The target was 7,8-dihydroneopterin aldolase from Gloeobacterales.

Target sequence: MADCIRVRGITAYGHSGVFAEERQLGQRFIVDLDLQMDLKEASTSDNLDDTLDYAAAIALVRSIVEQEQFALIEAMAERIACRLRQLDKRLSAVRVEVHKPQPPLAGFTGTVAVEVWR

Starting minibinder sequence: SKIERLKRKAAKNARKAQKKVRKMLKKAGGKITKKQFDKSLKLLAKANEKLAAVLKKSGDHGDKELNALWDEARVLMVELMVLLNQ

Here is the predicted structure of the unmutated complex.
């Protein structure tokens, strides 16, 4: 299956993290999605009902990041993937990439991310 | 607009909180107490909560100024953690 809906740059603010300090302060998370499903029916019908509601997917991701707490971004990614598959049963696979743009590591100016496929 | 006024207020509040923390770090001379740490983190967290609320309300999650202020608070948090644990 090659068809995919790609969503990039879902930014949300949450209190997940291993350290109590980062949970207290909060941090910005960035989530990218690849939502794999057969898009032939939607491309033919031009009907919103035949495709995934990506606005709902974005809102769902934001709610998870904002309202739930995880020690690990691996767990956050898993939760997001699980909820997205429940959102639309037509999905054949979901890629969820969670970025922690500022890991609490002195001297490290990069980002850390995890990617899951489900 | 009302949203831009809220952004400016949140930004000003965040800058004030960060300025207070930086002044404390200068006076402390390189090592801080748990009390100084807790007070500083609380100030930063309170300011960041307001920034996040405005970003959410505005829908402008890509606002460069507000996100930079959020990110700077995390830079200060890491510095505080290092100095507390020396």
């Amino acid at each position: 299956m090659a068809d995919c809906i790609r969503v990039r740059g879902i930014t949300a603010y949450g209190h997940s993290g291993v350290f109590a300090e980062e949970r207290q302060l909060g941090q910005r998370f960035i989530v990218d999605l690849d939502l794999q499903m057969d898009l032939k029916e939607a491309s033919t019908s031009d009907n919103l009902d035949d495709t995934l509601d990506y606005a709902a997917a974005i809102a769902l991701v934001r709610s998870i990041v904002e309202q739930e707490q995880f020690a690990l971004i691996e767990a956050m990614a898993e939760r997001i993937a699980c909820r997205l598959r429940q959102l639309d049963k037509r999905l054949s696979a979901v890629r969820v990439e969670v970025h922690k743009p500022q890991p609490p590591l002195a001297g490290f100016t990069g980002t850390v991310a995890v990617e899951v496929w489900r | 607009s009302k949203i831009e006024r809220l952004k400016r207020k949140a930004a000003k509040n965040a800058r004030k909180a960060q300025k207070k923390v930086r002044k404390m770090l200068k006076k402390a001379g390189g090592k801080i107490t748990k009390k100084q740490f807790d007070k500083s983190l609380k100030l930063l967290a309170k300011a960041n909560e307001k920034l996040a609320a405005v970003l959410k309300k505005s829908g402008d999650h890509g606002d460069k100024e507000l996100n930079a202020l959020w990110d700077e608070a995390r830079v200060l948090m890491v510095e505080l953690m290092v100095l507390l644990n020396q």

All structures and binding effects described here were computed, not measured.

The first mutant, A52L, left predicted binding essentially unchanged relative to the starting design. Binder A52, in helix 2, rested against target Y13, and leucine did the same, while binder N48 lost its packing against target L25. The larger side chain reached no new partner, and the starting design remained the current lead.

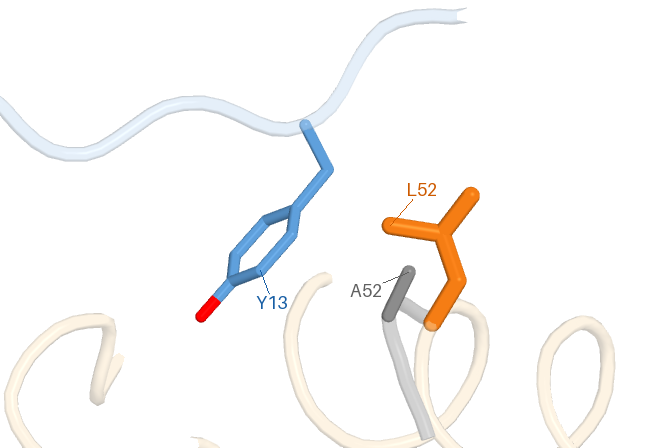
Binder A52L beside target Y13, with the old side chain in gray, the new one in orange and target residues in blue. Each close-up shows one of several predicted models, with close polar atoms joined by dashes; the description keeps to bonds found in a majority of the models.

R74S seemed to help predicted binding a great deal. In helix 3, the arginine had formed a salt bridge with target E22, lain against L25, Q27 and Q102, and hydrogen-bonded to the backbone of G26 and Q102. Serine kept only the packing against Q102. Meanwhile, binder N48 traded its packing on target L25 for a hydrogen bond to that residue's backbone, and binder K56 lost its salt bridge to target E66.

So much lost contact does not readily explain a gain. Possibly, fitting a long, charged side chain here cost more in crowding and lost hydration than its interactions repaid. R74S was carried forward.

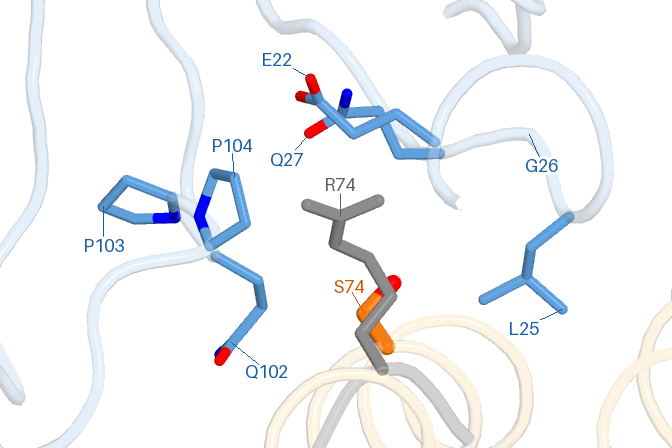
R74S among target E22, L25, G26, Q27 and Q102 to P104.

Predicted affinity following T33S turned out about the same as the current lead's. Neither threonine nor serine at this binder loop position made lasting contact with the target, so removing a methyl group probably mattered little. T33 stayed.

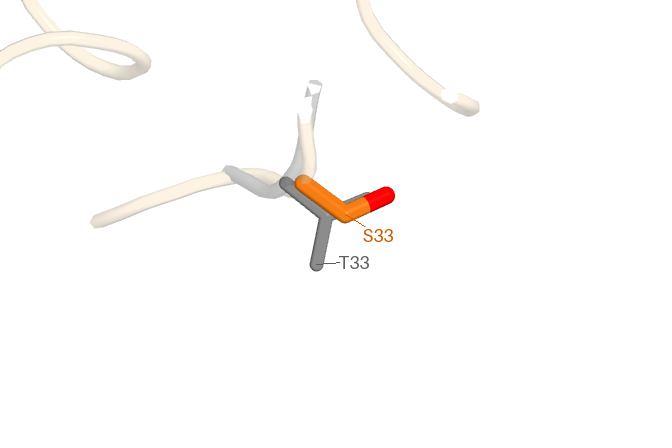
T33S, with no target residue near enough to be shown.

N48R greatly weakened modelled binding relative to the current lead. The asparagine, in helix 2, had hydrogen-bonded to the backbone of target L25. The mutant could not be placed reliably on the target, leaving arginine's contacts unknown. A short amide may suit this close approach to the target's main chain better than a long, charged group. N48 was retained.

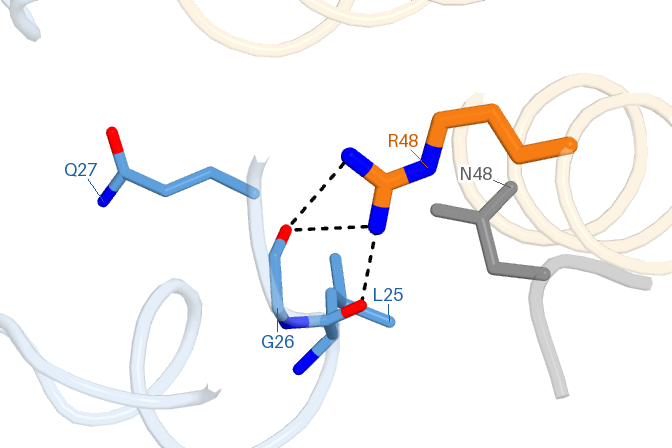
N48R with target L25, G26 and Q27.

L41P appeared to hurt badly in the binding prediction and was dropped. The helix 2 leucine had nestled against target E21 and Q24, whereas proline only grazed Q24 and L25. Contacts also shifted along binder helix 3: M81 gained target P104, M77 lost target E22, and V82 replaced V78 against target A106. Proline lacks the backbone NH that a helix uses for hydrogen bonding, so distortion may have compounded the lost packing.

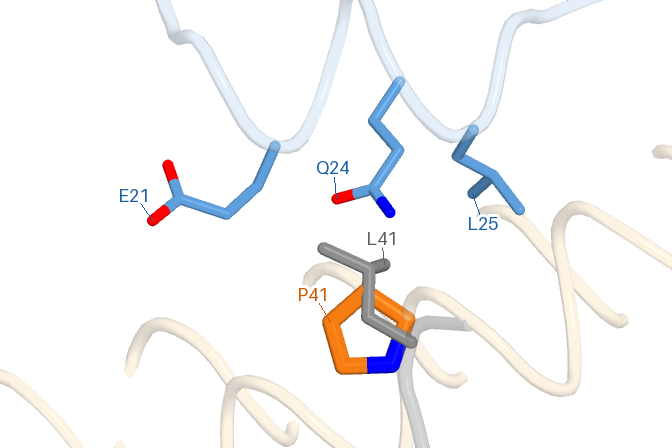
L41P with target E21, Q24 and L25.

Computed affinity after D71Y came out far lower. The helix 3 aspartate had formed a salt bridge with target R28 and leaned on Q102, and tyrosine preserved only the Q102 contact. Binder A73 also lost target L25. Binder K56 regained its salt bridge to target E66, and binder H61 and M77 picked up target T11 and P104, respectively, but these gains apparently could not make up for replacing R28's charge partner with a bulky ring. D71 stayed.

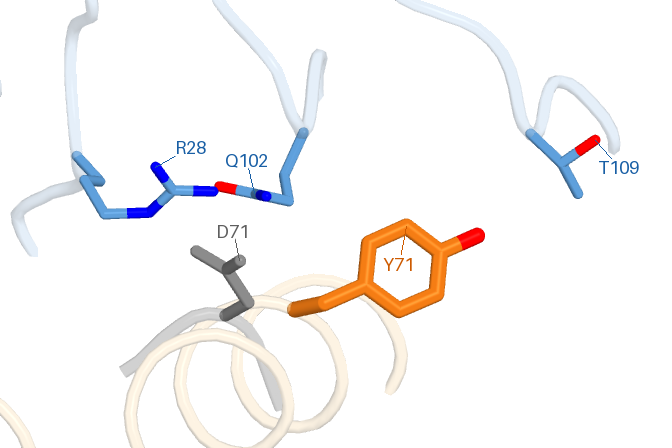
D71Y with target R28, Q102 and T109.

With M77K, predicted binding weakened relative to the current lead. The methionine in helix 3 had touched target E21, E22 and L25. Lysine lost E22 and formed no salt bridge with either glutamate, although binder K56 paired with target E66 again. Despite the nearby acids, this spot seemed to prefer a nonpolar chain, which can lie against leucine and the carbon stems of glutamates. M77 was kept.

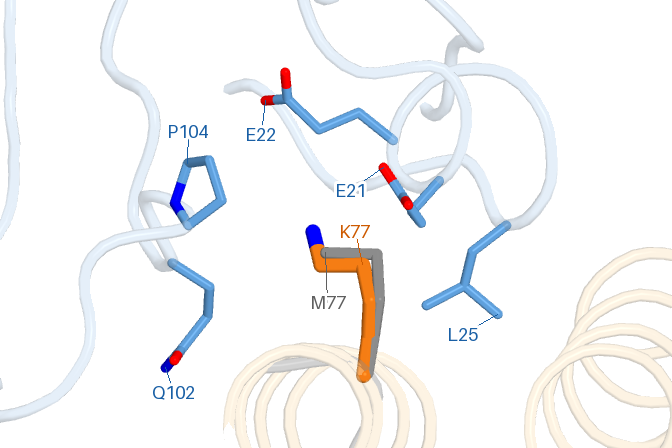
M77K among target E21, E22, L25, Q102 and P104.

F37R looked neutral for predicted binding. In helix 2, phenylalanine's packing against target E21 gave way to a salt bridge with the same residue. Binder N48 moved its hydrogen bond from the target's L25 backbone to Y13, and binder M81 gained target P104. The exchanges appeared to balance out, and the substitution was not adopted.

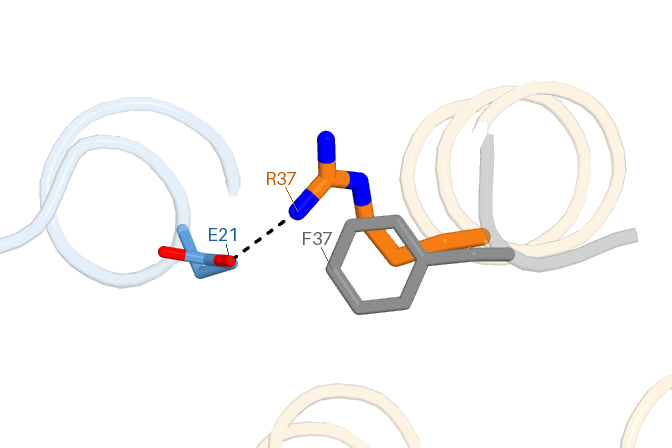
F37R beside target E21.

Modelled affinity following V78N was little changed. The helix 3 valine had sat against target loop residues P104 and A106, while asparagine kept P104 and hydrogen-bonded to the P103 backbone. Binder V82 took over the contact with target A106, but binder A73 and M81 lost target L25 and E21, respectively. The new hydrogen bond may merely have offset lost packing, and V78 stayed.

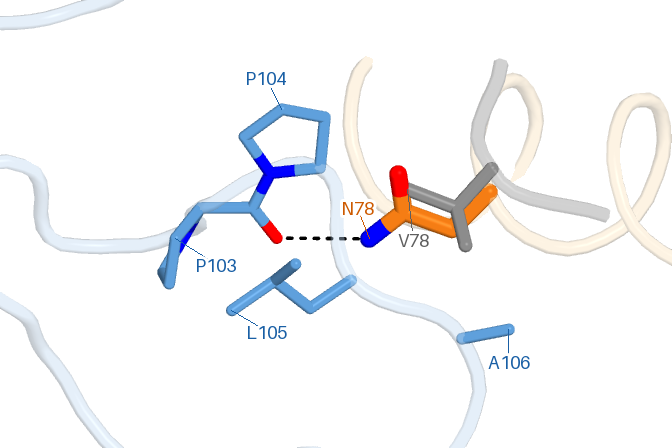
V78N alongside target P103, P104, L105 and A106.

D63N improved predicted binding relative to the current lead. Neither residue at this binder loop position touched the target consistently, so the contacts do not explain the gain. Removing a negative charge could have altered the loop's preferred shape or longer-range electrostatics. D63N joined R74S in the current lead.

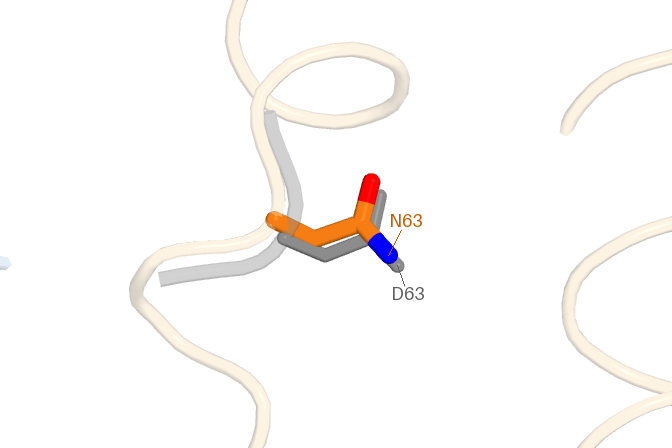
D63N, with no target residue close enough to draw.

D71S seemed to hurt computed binding and was set aside. Serine still met target Q102 but gave up the salt bridge to R28, and binder A45 and A73 both lost contact with target L25. Since a small residue also did worse than aspartate, bulk alone was unlikely to explain this position's sensitivity.

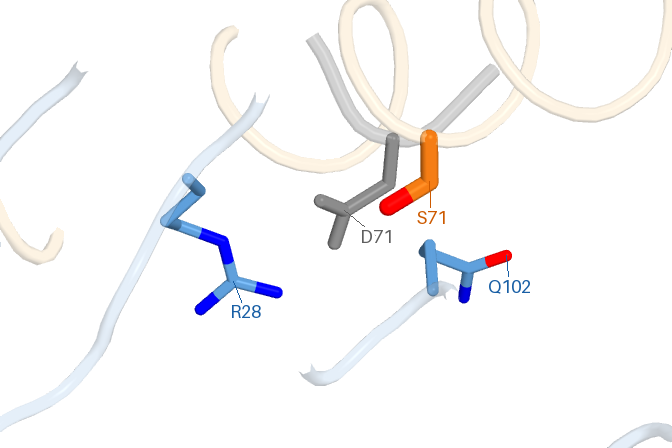
D71S with target R28 and Q102.

Predicted affinity after D71M turned out lower. Methionine likewise kept target Q102 without the R28 salt bridge. Binder A45 and A73 again came off target L25, while binder H61 gained target T11. Aromatic, small polar and flexible nonpolar replacements had all lost the same ion pair, suggesting that the negative charge was what mattered. The current lead kept its aspartate.

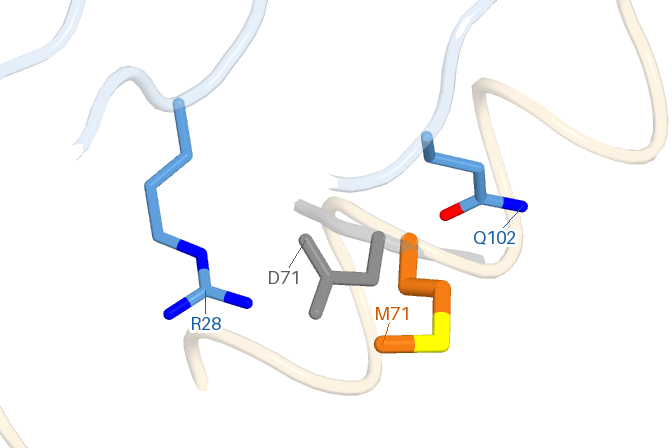
D71M with target R28 and Q102.

W70I greatly improved modelled binding over the current lead. The helix 3 tryptophan had covered target Y13, G26 and Q27. Isoleucine held on to Y13 and Q27 without reaching G26, and binder N48 gained packing against target Y13. A compact, branched hydrophobic group may have fitted these strand residues better than the broad indole, giving helix 2 room to settle. W70I was carried forward with R74S and D63N.

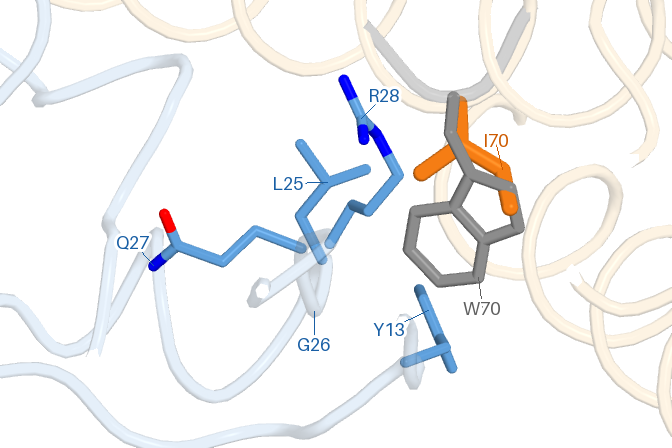
W70I among target Y13, L25, G26, Q27 and R28.

K42H seemed to make little difference to predicted binding. Lysine and histidine at this helix 2 position each only brushed target Q24, so there was probably little interaction to gain or lose. K42 remained.

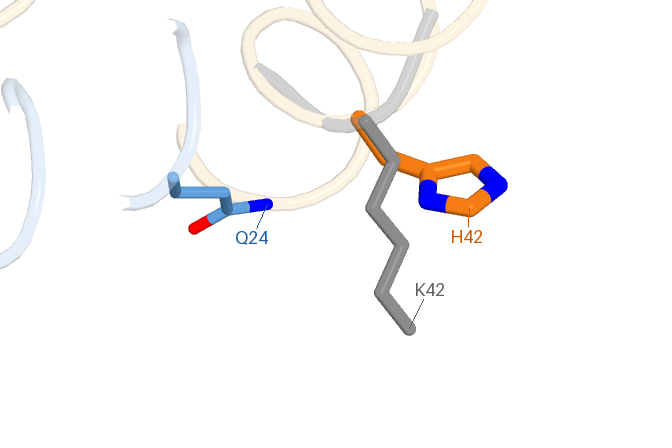
K42H near target Q24.

Computed affinity following H61L came out lower. The binder loop histidine had rested against target R62, and so did leucine, leaving no clear explanation in the contacts. A flat, polar ring might suit the arginine or the loop's own shape better than an aliphatic group. H61 was retained.

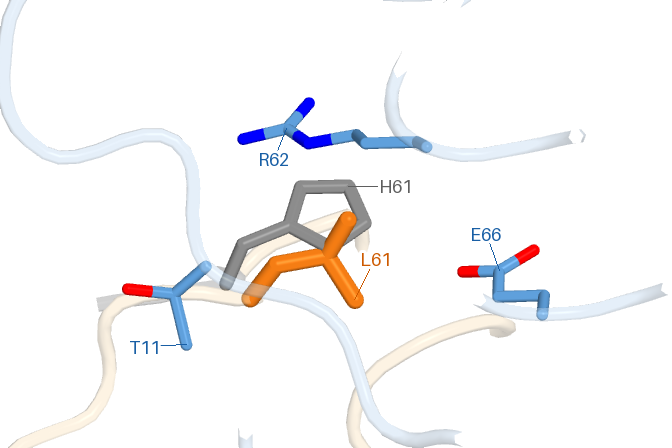
H61L with target T11, R62 and E66.

A45E left predicted binding about level with the current lead. The helix 2 alanine had touched target L25, whereas glutamate lay against Q24 and hydrogen-bonded to it. Binder L41 also lost target L25. The added polar contact plausibly just compensated for the nonpolar ones given up, and A45 stayed.

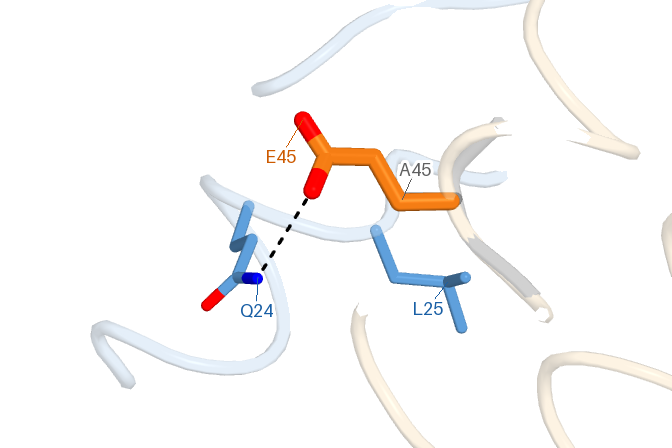
A45E beside target Q24 and L25.

E49R appeared neutral in the binding prediction. The glutamate in helix 2 had skimmed target Y13 and H15, and arginine made only glancing contact with Y13. Even a charge reversal seemed to count for little at this fringe position, and it was not kept.

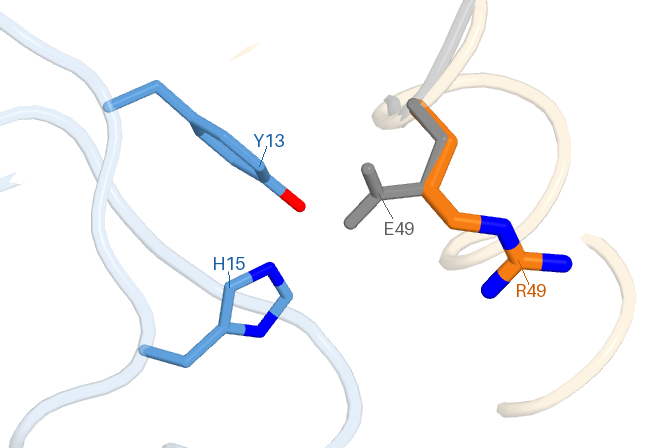
E49R near target Y13 and H15.

Modelled affinity after L41R turned out far lower. In the current lead, the leucine fitted against target E21, Q24 and L25. Arginine retained only Q24, although it added a hydrogen bond there. Because arginine is generally comfortable in helices, this mutant and L41P together pointed to the loss of leucine's nonpolar packing as the shared problem. L41 stayed.

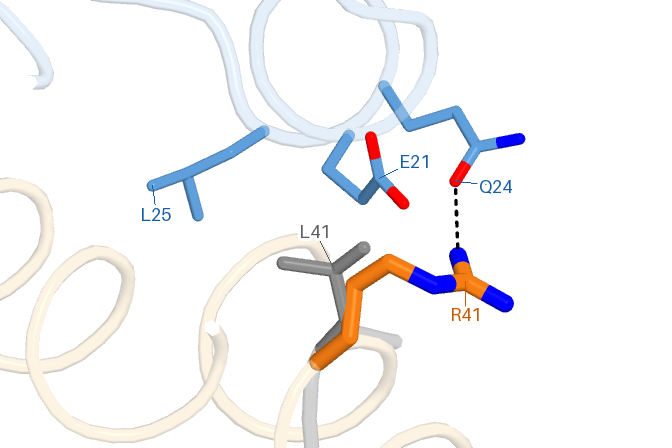
L41R with target E21, Q24 and L25.

With V75S, predicted binding was essentially unchanged relative to the current lead. Both side chains at this helix 3 position scarcely reached target Q102, which probably explains why going from nonpolar to polar had so little effect. The substitution was not carried forward.

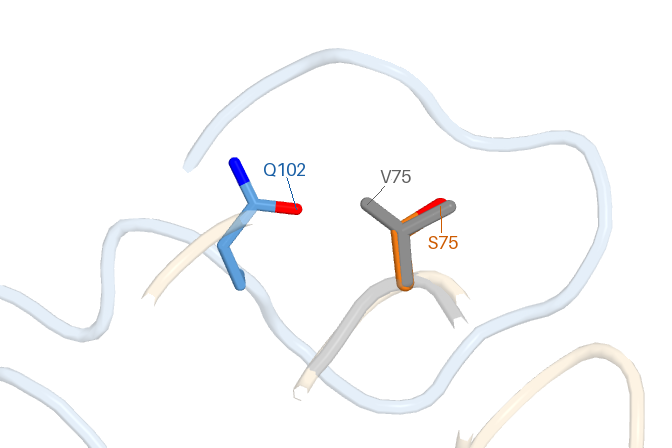
V75S near target Q102.

The best design overall combined D63N, W70I and R74S. It was predicted to bind far better than the starting design, and its interface was modelled with confidence.

Final minibinder sequence: SKIERLKRKAAKNARKAQKKVRKMLKKAGGKITKKQFDKSLKLLAKANEKLAAVLKKSGDHGNKELNALIDEASVLMVELMVLLNQ

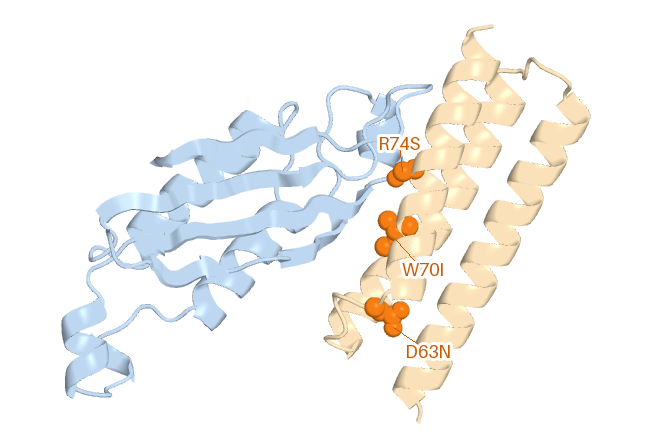
The final complex, with the target in pale blue, the binder in pale orange and side chains that differ from the start as orange spheres.

For this target, the predictions favored nonpolar side chains against the helix bearing E21, E22, Q24 and L25, especially binder L41 and M77. They also favored specific polar partners: an acid at binder position 71 for target R28, and a short amide at binder position 48 for the target's L25 backbone. Facing target Y13, Q27 and Q102, smaller residues did much better than large ones with more contacts, namely isoleucine over tryptophan at binder position 70 and serine over arginine at 74. In the binder loop, H61 and N63 were preferred for reasons the contacts left open.

The predictions argued against arginine at binder positions 41, 48 and 74, lysine at 77, proline at 41, leucine at 61 and uncharged replacements for D71. New salt bridges or hydrogen bonds from binder positions 37, 45 and 78 were tolerated, but each came with lost packing and none clearly improved predicted binding.